# Fitting a nanobody to a bacterial CarD-like protein

Target, a CarD-like/TRCF RNAP-interacting domain-containing protein: MRIQNGILVHLGYGKYVRSDRVAAVLPIEEERGPGRRTFVYLDGHTDPIVASRAEDSIVRDLVQEPREVTRARQQQEILRDLLEDLRTVNETVQEIVRDQSSLDLKVVERRIRDALEES

Starting binder, a 116-residue nanobody (VHH): QLQLVESGGGLVQAGGSLRLSCTASGSSYIMGWFRQGPGKEREFVAVIFVKSGDTYYVDSVKGRFTISRDNAKNTLYLQMNSLKSEDTAVYYCAAIISPDRPTHYWGKGTRVTVSS

A model of the two together, with the target as the first chain:
Amino acid sequence: MRIQNGILVHLGYGKYVRSDRVAAVLPIEEERGPGRRTFVYLDGHTDPIVASRAEDSIVRDLVQEPREVTRARQQQEILRDLLEDLRTVNETVQEIVRDQSSLDLKVVERRIRDALEES
Amino acid sequence: QLQLVESGGGLVQAGGSLRLSCTASGSSYIMGWFRQGPGKEREFVAVIFVKSGDTYYVDSVKGRFTISRDNAKNTLYLQMNSLKSEDTAVYYCAAIISPDRPTHYWGKGTRVTVSS
């Protein structure tokens, strides 16, 4: 697993930490109150921060990809789906679309293909 | 006041081994080791939960260092094998008495120098 660079991870209790500064995530073994708690050790800090979240939830947020990467991946999947859909349109229908709307589906297909390859 | 006294530091060649000890004056919830290399901030190395015996390590020492505790002697150990020059540091014994007060008590440290 890789830790994400430079994002803020919420620990609960109004606390946030930089993901790339986390040195250790340790579950607190004794139960206190209704939820699990976690010690979070940070680079450059000698005392742990107490988080109100379970350790596996914090680790998941530490390694989760940034929203920009997730959005880019989702956009690529949409483009791939559109490309596949365009390839199912027979030539006669493409001619009709061009004649009635000046939209050239072959040009659209090429533009989608080029955008996917630049990624 | 919890008192922690480290021993076992010294000079060792790369690839060698050392065992650090830390005697505590009372009981605690977590005991562990931190280290501070030349020009660096103090960093987490390893901890052990006193009750369960569960251990946690920083990635750079996994498989090389082993933290352990002798309950009868109230003594914490760090067995350091396959030592590298980057392990050169002052090693500090640390303890938290209660999870409700997550502030470490610290020893004075013991110096480990790994020559290449």

The site spans target strands carrying A24, L26, P27, F39, Y41 and V50, a largely nonpolar surface. Beside it lie the target's helical R21 and two loops, one bearing E29 and E30, the other running from D43 to P48.

All structures and outcomes here come from computation, not laboratory measurement. Numbering is sequential along each chain and follows no antibody scheme. From here on, residues belong to the binder unless marked as the target's.

## 1. I30L

Benchmarked against the starting design, the I30L variant ranks higher for predicted binding. Isoleucine and leucine both rest against target F39, so the contacts do not explain the gain. The mutation is carried forward.

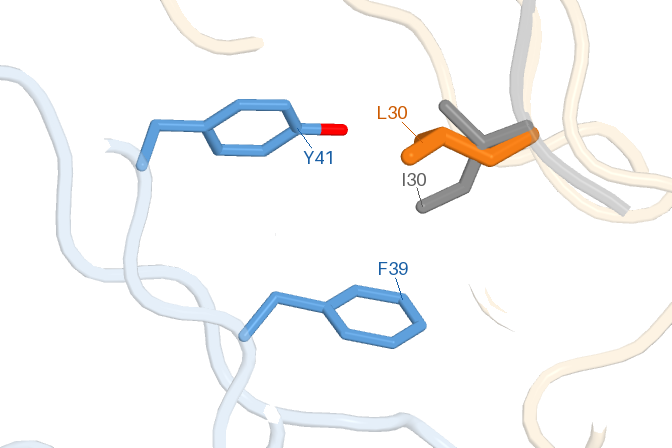
I30L near target F39 and Y41, with the old side chain gray, the new one orange and target residues blue. Dashes in these pictures mark polar contacts in a single prediction; some don't hold up in repeat predictions, and the text doesn't count them.

## 2. L30Y/D54S/Y56L/P102I

Incorporating L30Y/D54S/Y56L/P102I is predicted to reduce affinity sharply. Beforehand, L30 touches target F39, Y56 covers target L26 and P27, and P102 meets target F39 and V50. Afterward, the binder cannot be placed reliably. Removing the negative charge of D54 near target E29 seems benign, so disrupted packing is the likelier cause, though no mutation is isolated.

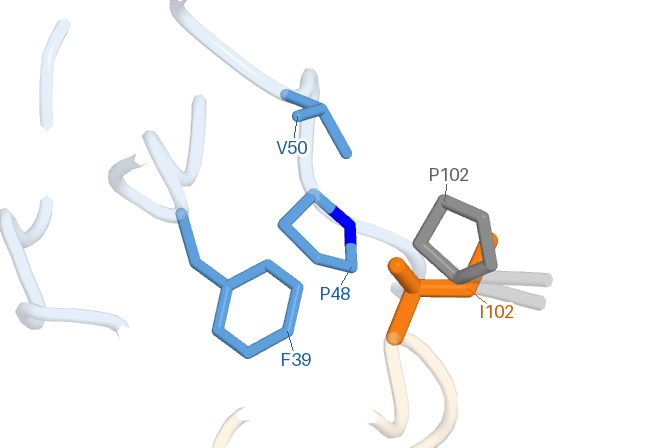
P102I beside target F39, P48 and V50.

## 3. F49Y/I96F

In silico, the F49Y/I96F variant's affinity improves over the best design so far. Y49 keeps the ring's contacts with target L26 and E29 and adds a hydrogen bond to the backbone of target P27. F96 retains isoleucine's contact with target P48 and also reaches target F39.

Nearby, V47 gains target Y41 and P102 gains target P48, while L30 leaves target F39. Either the hydrogen bond or the broader aromatic packing could account for the improvement. Both mutations are kept.

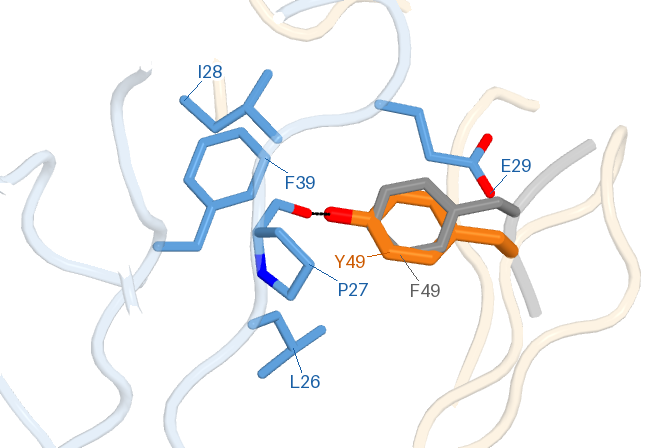
F49Y with target L26, P27, E29 and F39.

## 4. Y29F

Against the best design so far, Y29F ranks far lower for predicted binding. Y29 hydrogen-bonds to target E30 and the backbone of target E29, whereas phenylalanine merely lies against target E30 and F39. V47 and P102 also lose packing. Since only a hydroxyl is removed, that group appears to anchor the binder to the acidic loop.

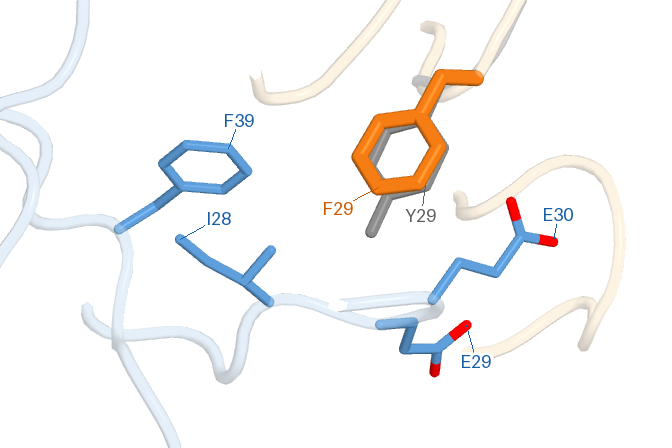
Y29F with target I28, E29, E30 and F39.

## 5. Y49F/S52R/F96L/T103E

Introducing Y49F/S52R/F96L/T103E is expected to weaken binding greatly. Position 49 loses its hydrogen bond to target P27, and the smaller L96 no longer reaches target P48. R52 trades serine's bond to target E29 for bonds to the backbone of target P27 and I28. E103 still touches target D47, now acid beside acid. Any of these changes could contribute.

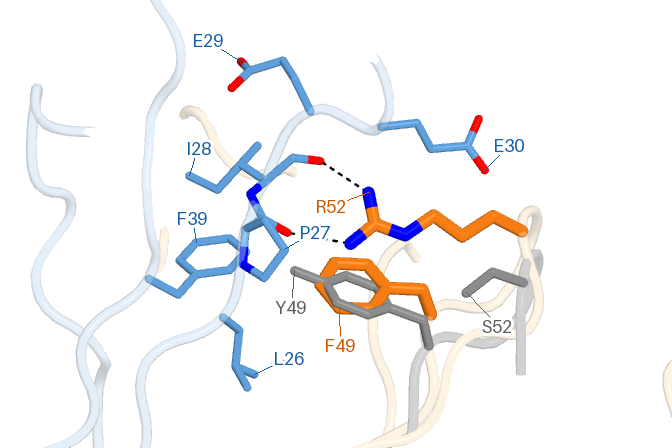
Y49F/S52R along target L26 to E30, with target F39.

## 6. Y56W/F96W

The computed affinity of Y56W/F96W falls far below that of the best design so far. Y56 lies on target L26 and P27, and F96 on target F39 and P48, but with two tryptophans no dependable complex emerges. One or both positions may lack room for the larger ring.

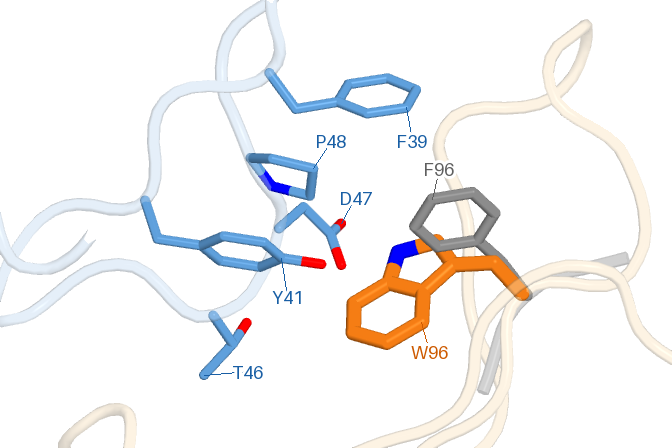
F96W laid onto the earlier design's pose, near target F39, Y41 and P48.

## 7. K51R

Benchmarked against the best design so far, K51R ranks about equally for predicted binding. Lysine only grazes target E29 and E30, while arginine forms a salt bridge with the latter. The cost of drawing charged groups out of water may offset the attraction. The mutation is not kept at this step.

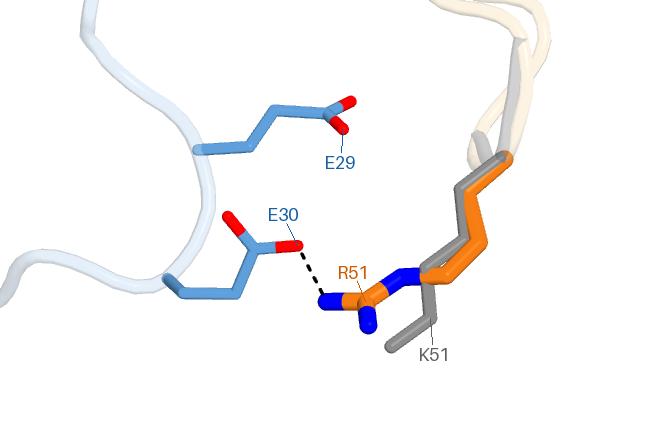
K51R beside target E29 and E30.

## 8. S52G/Y56I

Incorporating S52G/Y56I is predicted to cut affinity severely. Glycine replaces serine's hydrogen bond to target E29 with one from its own backbone to target E30. I56 keeps target P27 but loses target L26. The whole binder shifts, breaking the bond from Y29 to target E29 and the salt bridge from E41 to target R21. One or both original side chains probably help set its orientation.

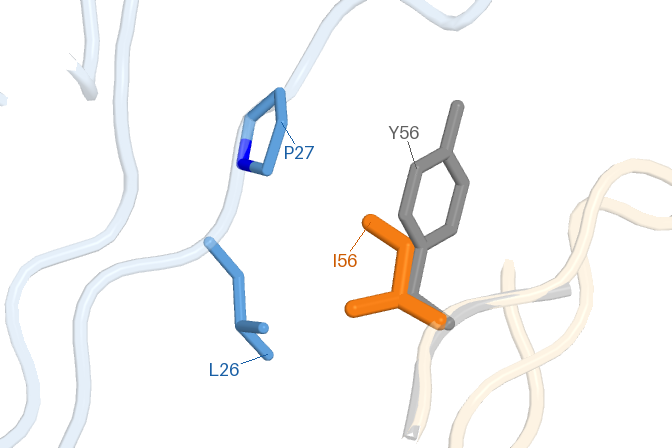
Y56I near target L26 and P27, with the old binder laid onto the new pose.

## 9. T103R

In silico, the T103R variant's affinity declines relative to the best design so far. Arginine touches target D47 as threonine does, without forming a salt bridge, and V47 loses target Y41. The cause is unclear, but a nearby opposite charge evidently does not guarantee a gain.

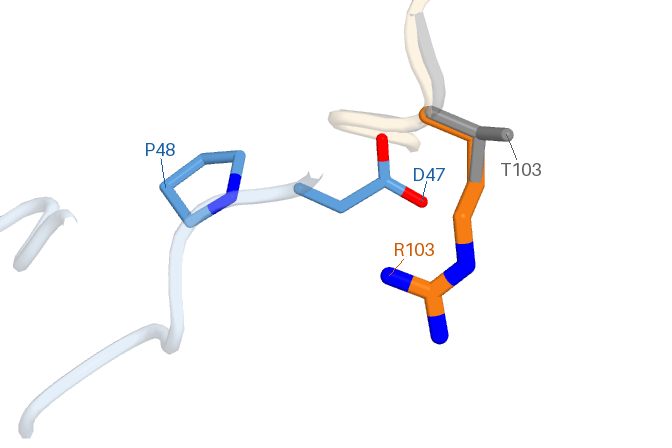
T103R beside target D47 and P48.

## 10. Y49E/K51R/P102G/T103P

Compared with the best design so far, Y49E/K51R/P102G/T103P ranks far lower for predicted binding. No trustworthy pose remains. Y49E replaces a ring on target L26 with an acid near target E29. P102G and T103P alter the flexibility of a segment that meets target F39, D47 and P48. These three are more suspect than K51R, which is neutral alone.

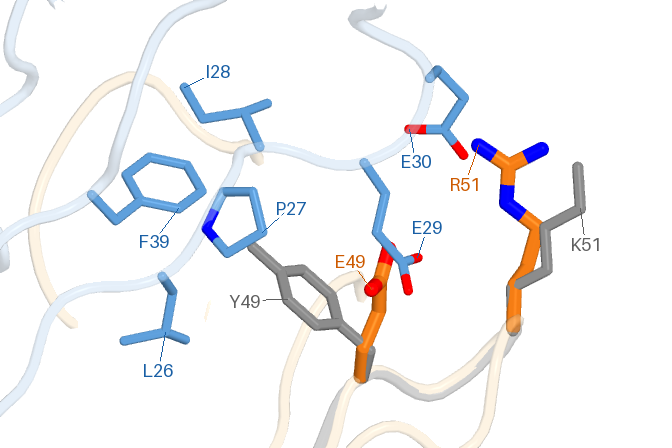
Y49E/K51R laid onto the earlier design's pose, near target L26, P27, E29 and E30.

## 11. Y49F/P102N

Introducing Y49F/P102N is expected to reduce affinity steeply. The pair removes the hydroxyl that bonds to target P27 and puts a polar amide where proline meets target F39 and P48. The binder's placement becomes uncertain. Earlier designs dock with F49, which casts suspicion on P102N without isolating it.

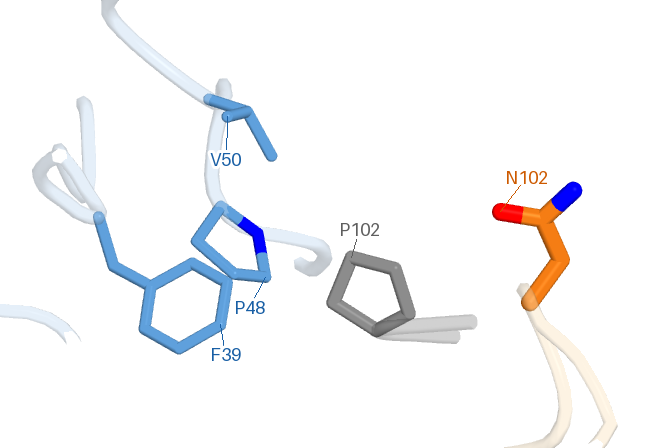
P102N laid onto the earlier design's pose, near target F39, P48 and V50.

## 12. S28T/K51R/D54R/I97L

The modelled affinity of S28T/K51R/D54R/I97L improves over the best design so far. D54 sits near the like charge of target E29, whereas R54 forms a salt bridge with it. R51 turns lysine's glancing contact into a salt bridge with target E30, and L30 gains target Y41. Positions 28 and 97 make no lasting target contact before or after.

Since K51R alone changes little, the charge reversal at 54 is an attractive explanation, though it is not tested separately. All four mutations are carried forward.

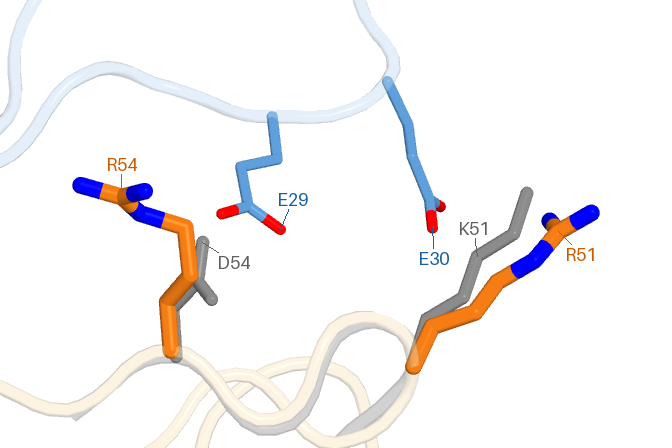
K51R/D54R beside target E29 and E30.

## 13. Y49K/R51K

Benchmarked against the best design so far, Y49K/R51K ranks far lower for predicted binding. It removes both the tyrosine that engages target L26, P27 and E29 and the arginine paired with target E30. Despite the added positive charge near the acidic loop, no convincing pose results.

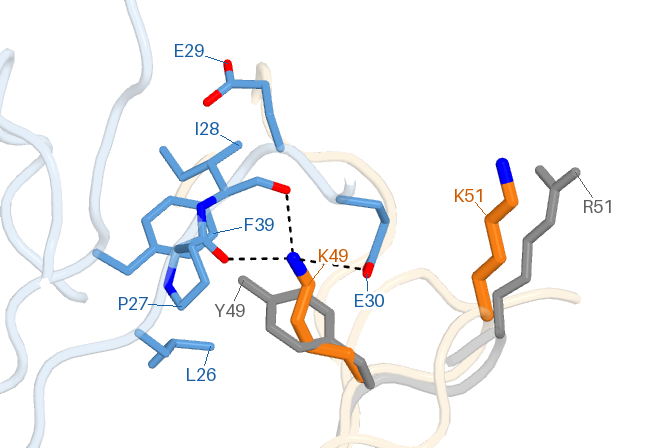
Y49K/R51K with target L26, P27, E29 and E30.

## 14. Y49S/R51Y

Incorporating Y49S/R51Y is predicted to lower affinity greatly. The binding geometry is again unresolved. Serine has a hydroxyl but is probably too short to cover target L26 or reach target P27, and tyrosine at 51 cannot form a salt bridge with target E30. The two effects cannot be separated.

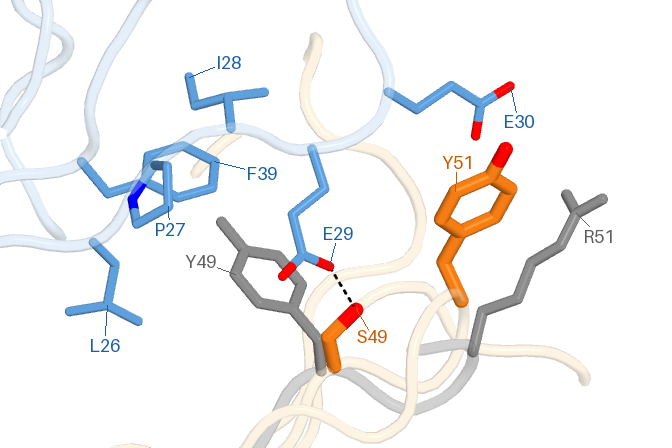
Y49S/R51Y with target L26, P27, E29 and E30.

## 15. Y49K

In silico, the Y49K variant's affinity drops far below that of the best design so far. Even with R51 retained, the binder finds no reliable placement, so this mutation suffices for the loss. A flexible, charged chain apparently cannot replace a ring that lies on target L26 and bonds to target P27.

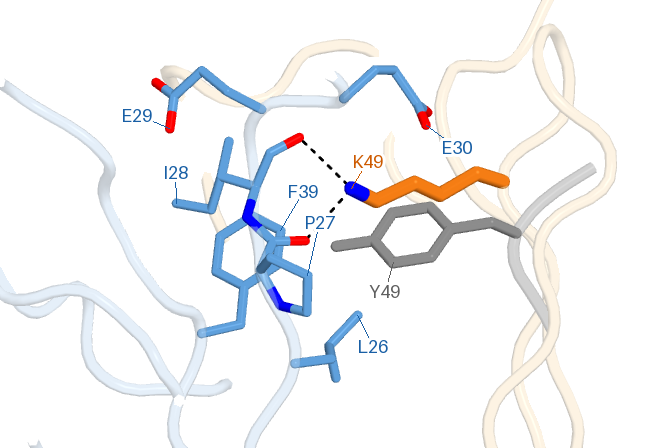
Y49K with target L26, P27, E29 and F39.

## 16. Y49H

Against the best design so far, Y49H ranks lower for predicted binding. Histidine preserves both the packing on target L26 and E29 and the hydrogen bond to target P27, which may be why it costs less than lysine. The contacts do not explain the remaining deficit, though a smaller, more polar ring may cover the leucine less well.

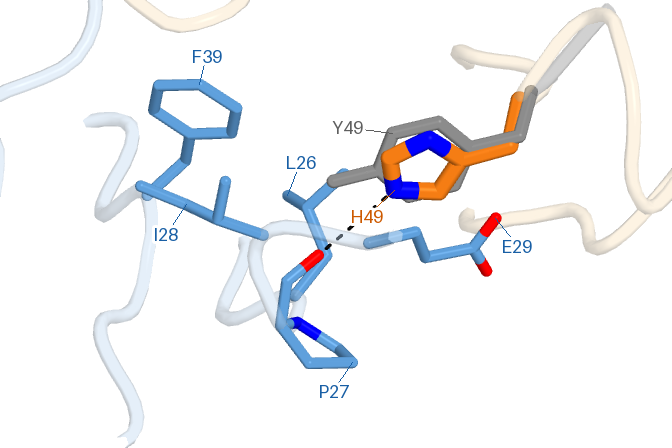
Y49H with target L26, P27, E29 and F39.

## 17. T28A/Y49D/R51K/F96Y

Introducing T28A/Y49D/R51K/F96Y is expected to reduce affinity sharply. No credible complex forms in the prediction. T28 has no steady contact to lose, but Y49D puts a short acid near target E29, R51K removes the arginine paired with target E30, and F96Y adds a hydroxyl by target F39 and P48. Y49D is a plausible cause, though not isolated.

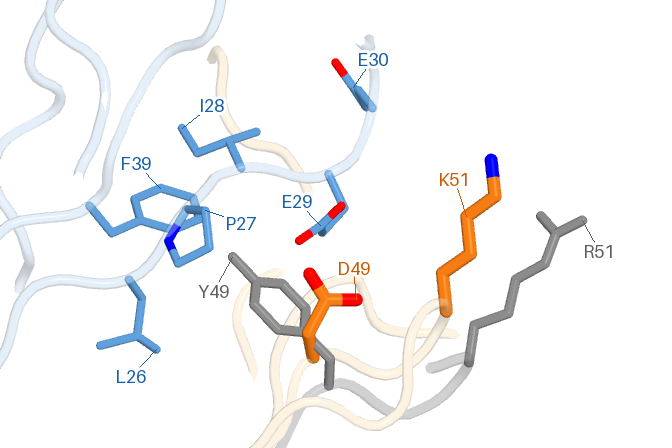
Y49D/R51K with target L26, P27, E29 and E30.

## The resulting design

The best design overall is variant 12, which carries S28T/I30L/F49Y/K51R/D54R/I96F/I97L relative to the start. Its predicted binding is far better than the starting design's, and its interface is modelled with moderate confidence.

Final sequence: QLQLVESGGGLVQAGGSLRLSCTASGSTYLMGWFRQGPGKEREFVAVIYVRSGRTYYVDSVKGRFTISRDNAKNTLYLQMNSLKSEDTAVYYCAAFLSPDRPTHYWGKGTRVTVSS

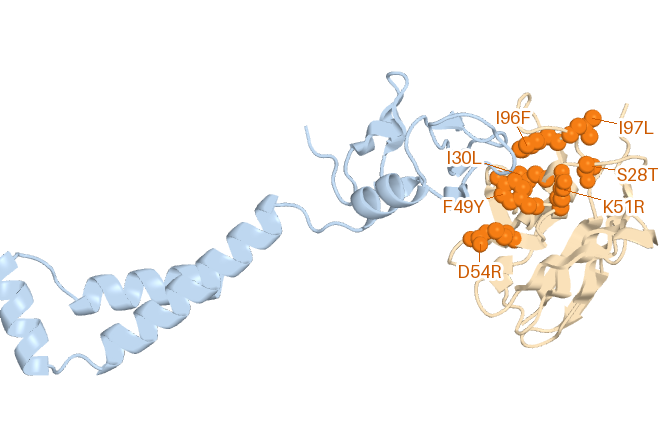
The final complex, with the target pale blue, the binder pale orange and side chains that differ from the start as orange spheres.

## What this target wants from a binder

The predictions favor tyrosines that combine packing with hydrogen bonds to the target's backbone. Single mutations support this most clearly at Y49, which covers target L26 and bonds to target P27, and at Y29, which bonds to target E29.

Over the nonpolar surface they favor L30 by target Y41, Y56 on target L26 and P27, and F96 and P102 on target F39 and P48. At target E29 and E30 they favor a small hydrogen-bonding S52, flanked by arginines at 51 and 54. Apart from L30, these preferences rest on combined mutations. F34, F44, H104 and W106 complete the interface around target Y41 and T46, but are never varied.

The predictions argue against removing the hydroxyl at 29, replacing tyrosine at 49 (especially with a residue lacking a ring) and placing arginine at 103. More tentatively, they discourage an acid at 54, replacing Y56 or P102, and enlarging F96. Complementary charge appears useful only while the aromatic packing beside it stays intact.